# Designing a minibinder for an Enterococcus DNA methyltransferase repair protein

The target is methylated-DNA--[protein]-cysteine S-methyltransferase from Enterococcus.

Target sequence: MKETLYTQTFEVSDMQISLGVSDKGLVFAAPSSDCEKERATYQWLEDTQVTMPFVQYYQQYFNGQLPTISFALDLRGTPFQKQVWETLLTIDYGQVVTYKDIAQKMKRPSAVRAVANAIGKNPILIIVPCHRVIGSNGQLTGFGWGIPLKKKLLTLEKNILSTRAKG

Starting minibinder: GEQVRDFYRAMRPAFSGDPELARLLDEAYAAVRDRPELSDAERVEETFDRFAAAAPKDVKVERRDSGNQSVYIAGGVTFVVNN

In silico complex, binder last:
Amino acid sequence: MKETLYTQTFEVSDMQISLGVSDKGLVFAAPSSDCEKERATYQWLEDTQVTMPFVQYYQQYFNGQLPTISFALDLRGTPFQKQVWETLLTIDYGQVVTYKDIAQKMKRPSAVRAVANAIGKNPILIIVPCHRVIGSNGQLTGFGWGIPLKKKLLTLEKNILSTRAKG
Amino acid sequence: GEQVRDFYRAMRPAFSGDPELARLLDEAYAAVRDRPELSDAERVEETFDRFAAAAPKDVKVERRDSGNQSVYIAGGVTFVVNN
Repeated sequence: MKETLYTQTFEVSDMQISLGVSDKGLVFAAPSSDCEKERATYQWLEDTQVTMPFVQYYQQYFNGQLPTISFALDLRGTPFQKQVWETLLTIDYGQVVTYKDIAQKMKRPSAVRAVANAIGKNPILIIVPCHRVIGSNGQLTGFGWGIPLKKKLLTLEKNILSTRAKG
Repeated sequence: GEQVRDFYRAMRPAFSGDPELARLLDEAYAAVRDRPELSDAERVEETFDRFAAAAPKDVKVERRDSGNQSVYIAGGVTFVVNN
């Protein structure tokens, strides 16, 4: 019997996002067209009350607002994958770092390829900010949801920071 | 606060199988949750720090900070505080 997650599918910024929440927190969030594995793995039970804070996060994010809410994540993966995703959480809004920077921050400088693989398997769009990790030459490869969306997210964050800059 | 209550609700179930760890978290939260001199984010930090200090060394607890974000990891749960 599949585990049940509380889910919602919603429209934002001309795209459709689906997300799923356990009793421990947000388990996944992705463009709805990219949720085949999540539909195969979990029983989805639509619930707008449990999911509402996370839906509001994405609505605020795409509206150019820096969300100030707190929430729990239920990160599921190997110990190494979870360490990578937890490290990504330290990349501030509007910042970019390289795959080498992440490997160095984990004190695993020889593991850049493994780090990149884990980053590409990120289960939670935006909140775990894999879009903020780029190649050393500025390449946008390695993002699990395609280069066009990565560009959109990076452009949005850059534009919002420039309008909020002091000078 | 709402953030320290959300933190406690997210973390507490992870320790339900270990009564001593559950008690340590309960005590840390109780000591801090109504402290009027602390902001909500400071209450999360203080609750976590009290739990981490009291927990056995083999219990994995981690905190990661960035410019506007603090991340608290314990019991397989990751709690994110945005400031």

All structures and changes in binding described here come from computation, not from measurement.

## The strand edge and the neighboring helix

Round 1 combines V77W and T78V in the binder's third strand and underperforms the starting design, our baseline, in silico. Trp77 keeps the contact with target Lys24 and adds Asp74. Val78 preserves the backbone pairing with target Leu73 and now touches Glu86, while binder Arg64 loses its salt bridge to that glutamate. Nonpolar carbon beside a carboxylate may be unfavorable, but the two substitutions cannot be separated.

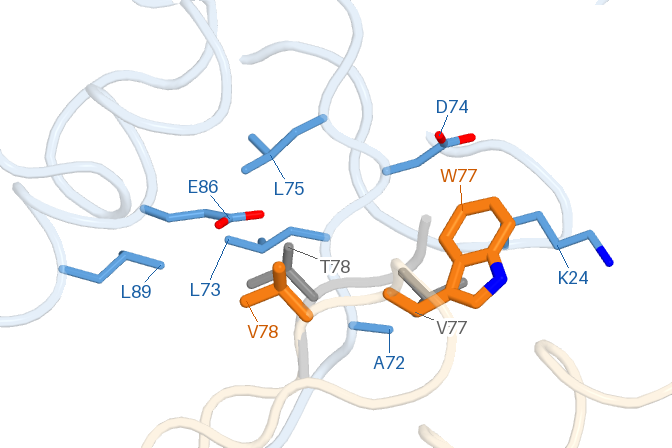
T78V and V77W near target Lys24, Leu73, Asp74 and Glu86, with old side chains gray, new ones orange and target residues blue. Throughout, dashed lines are the polar contacts of just the one model drawn; a bond that most other predictions lack is treated as absent in the text.

Round 2, S66E with V71I, is predicted to diminish binding. Ile71 rests against target Leu89 as valine does. In the binder's loop, Glu66 gains a salt bridge to target Lys105, but the hydrogen bonds from Ser66 and the Gly67 backbone to target Asp92 disappear. Bringing one carboxylate near another plausibly disturbs this loop.

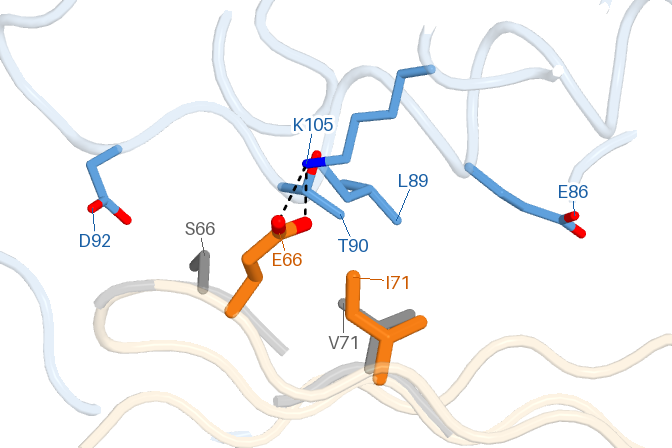
S66E and V71I with target Leu89, Thr90, Asp92 and Lys105.

In round 3, V71M and N82K leave predicted binding about the same. The longer Met71, in the second strand, reaches target Glu86 as well as Leu89. Lys82, near the binder's C-terminus, trades contact with target Thr68 for Phe71 and pairs with the Ile69 backbone. Binder Ser66 loses its bond to Asp92, so gains and losses may cancel.

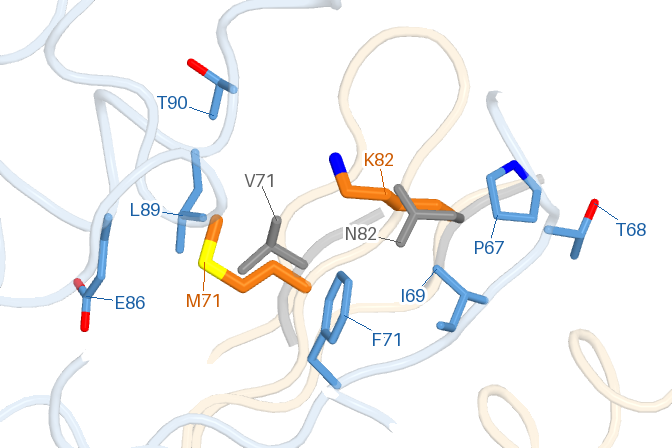
N82K and V71M with target Ile69, Phe71, Glu86 and Leu89.

Round 4 brings T78V, V80Y, V81D and N82L, and the design is less likely to bind, by the model. Val78 again meets target Glu86. Tyr80 leaves target Leu73 for Leu89 and Ile127, Asp81 hydrogen-bonds to Ser70, and Leu82 reaches Tyr57. These added contacts bring no benefit, perhaps because the paired strands accommodate the extra bulk poorly.

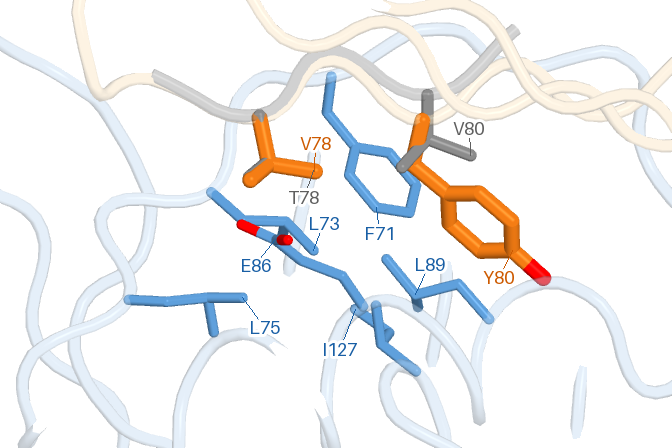
T78V and V80Y with target Phe71, Leu73, Glu86, Leu89 and Ile127.

The substitutions of round 5, R64L and I73R, underperform in silico. Leu64, in the first strand, still lies against target Glu86 and Thr90 but cannot form arginine's salt bridge or its hydrogen bond to Thr87. Arg73, in the second strand, takes over the salt bridge to Glu86. Supplying that charge pair from a new position is evidently not enough.

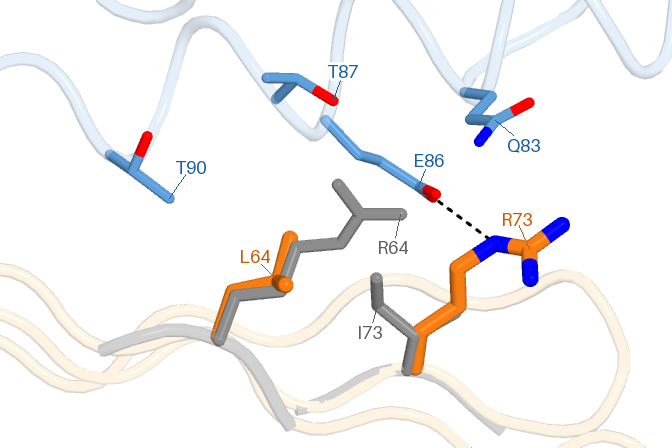
R64L and I73R with target Glu86, Thr87 and Thr90.

Round 6 pairs Q3K with R64K and is predicted to boost binding. Lys64 keeps the packing on target Glu86 and Thr90 without arginine's polar bonds, which therefore seem dispensable. In the first helix, Lys3 gives up glutamine's contact with target Ser70, while binder Ala10 meets Ser70 and Phe71, and Ala14 meets Lys24. The helix may be settling more favorably. Both substitutions enter the baseline.

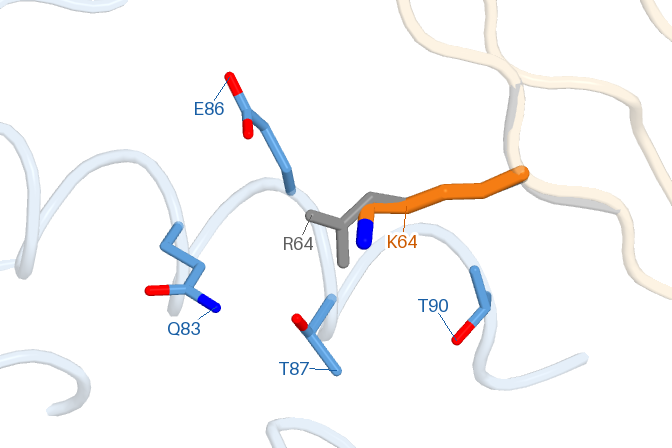
R64K with target Gln83, Glu86, Thr87 and Thr90.

## The binder's first helix, loop and C-terminus

In round 7, D6Y, F7Q, S66H and G76E are predicted to diminish binding sharply. His66 touches target Asp92 without serine's hydrogen bond, and the Gly67 bond goes too. Glu76 finds no lasting partner. Positions 6 and 7 only graze target Ser70 before and after, so any harm there may be internal, such as lost packing of Phe7 within the binder.

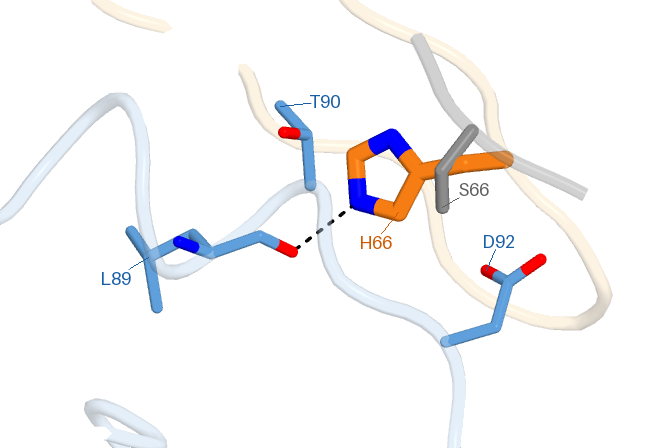
S66H with target Leu89, Thr90 and Asp92.

Round 8, S16N with N82Y, performs on a par with the baseline in silico. Loop residue 16 loses a marginal contact with target Asp23. Tyr82 exchanges asparagine's contacts with target Thr68 and Ile69 for packing on Pro67 and Phe71, apparently an even trade.

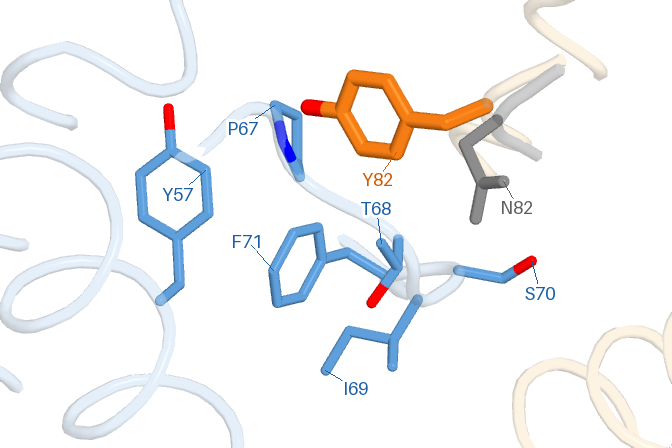
N82Y with target Pro67, Thr68, Ile69 and Phe71.

With D65A and N82A, round 9 is more likely to bind, by the model. Position 65, in the first strand, just brushes target Thr90 either way. Ala82 stays against target Thr68 but loses the hydrogen bond to Ile69. The contacts do not explain the gain, though removing polar groups can lower the cost of shedding water. Both alanines join the baseline.

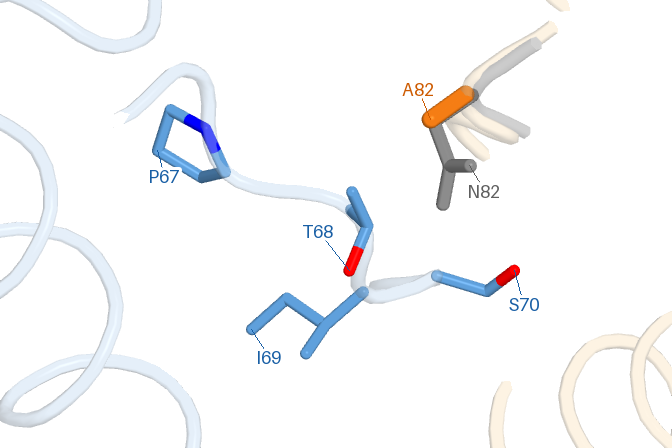
N82A with target Pro67, Thr68, Ile69 and Ser70.

Round 10 tries K64L and A82S, with no appreciable change in predicted binding. Leu64 covers target Glu86 and Thr90 as lysine does, and Ser82 adds a hydrogen bond to the target Pro67 backbone. Position 64 thus seems to need packing more than charge, which casts suspicion on I73R in round 5, although the background differs.

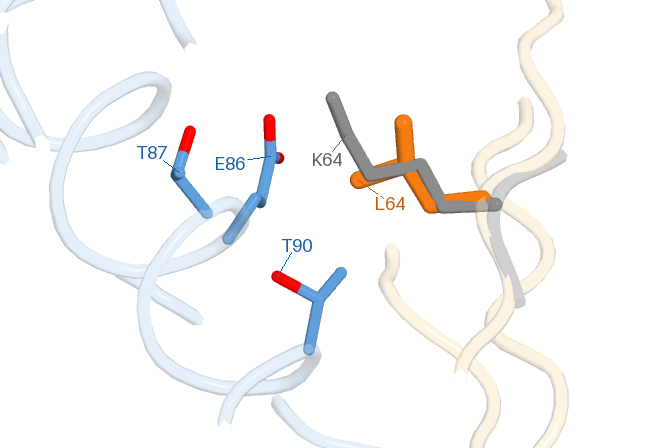
K64L with target Glu86, Thr87 and Thr90.

F7I and A82K, in round 11, underperform by a wide margin in silico. Lys82 keeps alanine's contact with target Thr68, and Ile7 remains peripheral. Binder Ala10 loses contact with target Ser70, and Thr78 stops packing on Leu73. Since Lys82 is tolerated in round 3, replacing Phe7 is the likelier cause, perhaps through a shift of the helix.

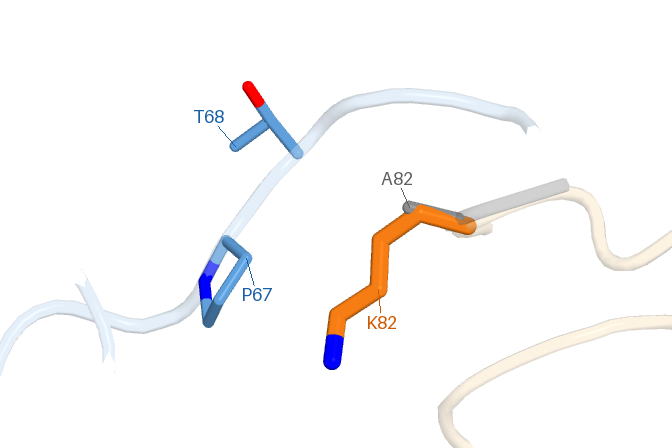
A82K with target Pro67 and Thr68.

Round 12 introduces F7T, A14Q, A65Q and T78Y, giving a design far less likely to bind, by the model. New hydrogen bonds link Thr7 to target Ser70, Gln14 to the Lys24 and Gly25 backbone, and Tyr78 to Glu86, while Gln65 has no stable contact. More hydrogen bonds need not make a better design. Once again, a large drop accompanies the removal of Phe7.

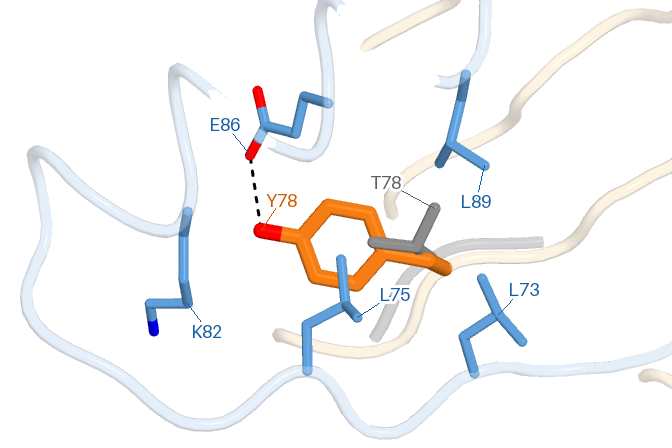
T78Y with target Leu73, Leu75 and Glu86.

## Around target Ser70 and the rim of the interface

Round 13 combines D6N, V61L, V81A and A82S and outperforms the baseline in silico. Where aspartate only grazes target Ser70, Asn6 hydrogen-bonds to both its side chain and its backbone. Ser82 bonds to the target Ile69 backbone, extending the strand pairing. Ala81 remains marginal, and Leu61 lies off the interface. Binder Ala10 and Ala14 lose their contacts as Lys3 and Phe79 regain Ser70. Firmer anchoring along this edge may explain the gain, though no single substitution can claim it. All four are carried forward.

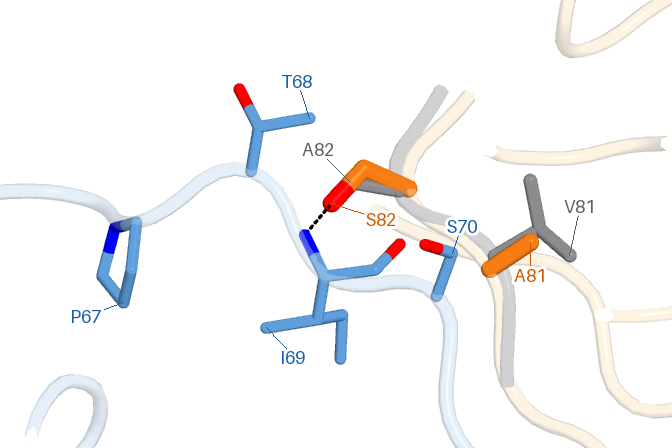
A82S and V81A with target Pro67, Thr68, Ile69 and Ser70.

Round 14, with N6D, A65F, S66T and N68Q, is predicted to diminish binding. Thr66 and Gln68 preserve the loop's bonds to target Asp92 and Tyr93, and Phe65 makes no lasting contact. Asp6 keeps the bond to the target Ser70 side chain but loses the one to its backbone. That loss may matter, since an amide can donate a hydrogen bond and a carboxylate cannot.

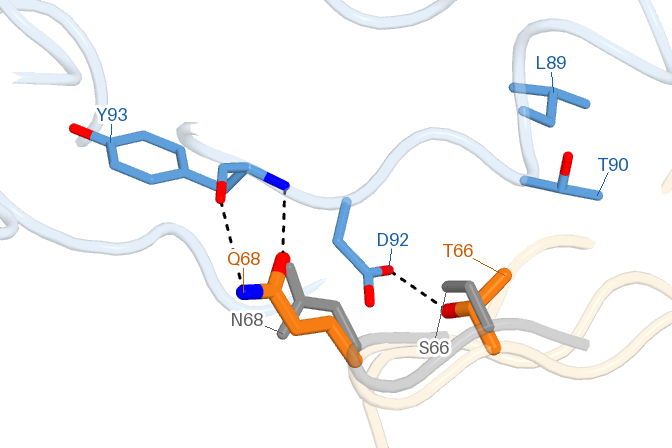
N68Q and S66T with target Leu89, Thr90, Asp92 and Tyr93.

After A14L and R33L in round 15, the design is about as likely to bind as the baseline, by the model. Leu14, in the first helix, only skims target Lys24, and loop position 33 stays clear of the target. The added hydrophobic surface probably has little to bury itself against.

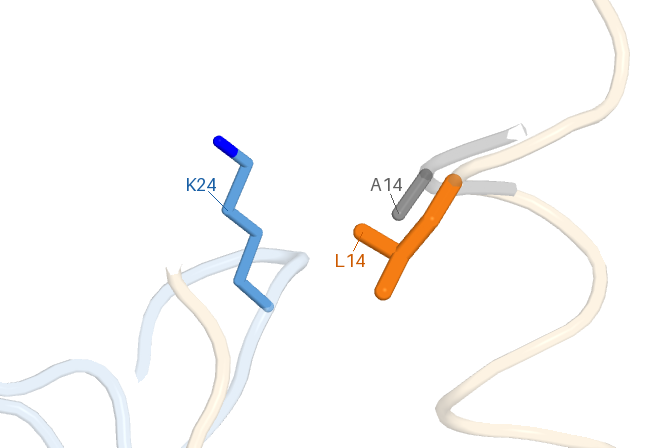
A14L with target Lys24.

Round 16, A22V with A65D, leaves predicted binding essentially unchanged. Position 22, in the second helix, is away from the target, and Asp65 grazes target Thr90 as alanine does. Aspartate's harmless return hints that the gain in round 9 owes more to position 82, without proving it.

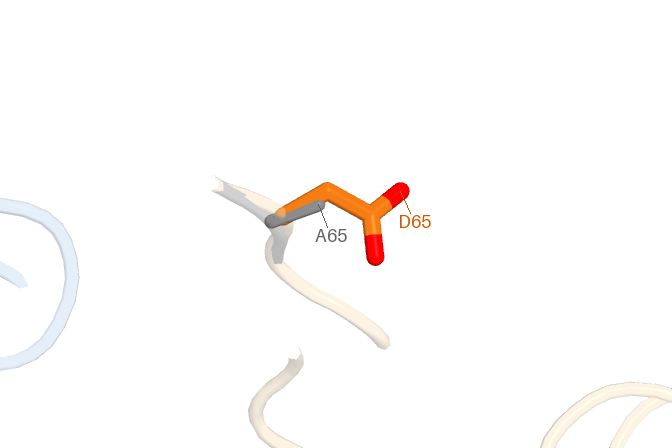
A65D, with no target residue close enough to be drawn.

## The interface as a whole

The best design is that of round 13, carrying Q3K, D6N, V61L, R64K, D65A, V81A and N82S. It far outperforms the start in silico, and its interface is predicted with confidence.

Final minibinder: GEKVRNFYRAMRPAFSGDPELARLLDEAYAAVRDRPELSDAERVEETFDRFAAAAPKDVKLERKASGNQSVYIAGGVTFVASN

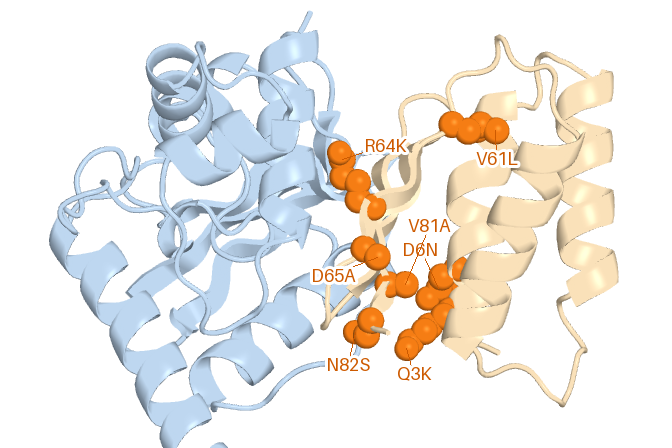
The final complex, with the target pale blue, the binder pale orange and side chains that differ from the start as orange spheres.

The predictions favor a binder that pairs a strand with the target's edge, joining binder Thr78, Val80 and Ser82 to target Leu73, Phe71 and Ile69 through their backbones. Modest side chains suit these positions: threonine at 78, a compact hydrophobic residue at 80, and serine or alanine at 82, where larger residues bring no gain. Binder Phe79 covers target Ser70 to Ala72, and an amide at binder position 6 can hold Ser70.

Against the target helix, the model favors packing, with lysine or leucine at binder position 64, valine or methionine at 71, and isoleucine at 73. A salt bridge to target Glu86 appears unnecessary. The binder's Ser66, Gly67 and Asn68 should keep their hydrogen bonds to target Asp92.

The changes to avoid are inferred from combined substitutions. Every design that replaces binder Ser66 or Thr78 underperforms in silico, and every one that replaces Phe7 does so severely, even though that ring scarcely reaches the target.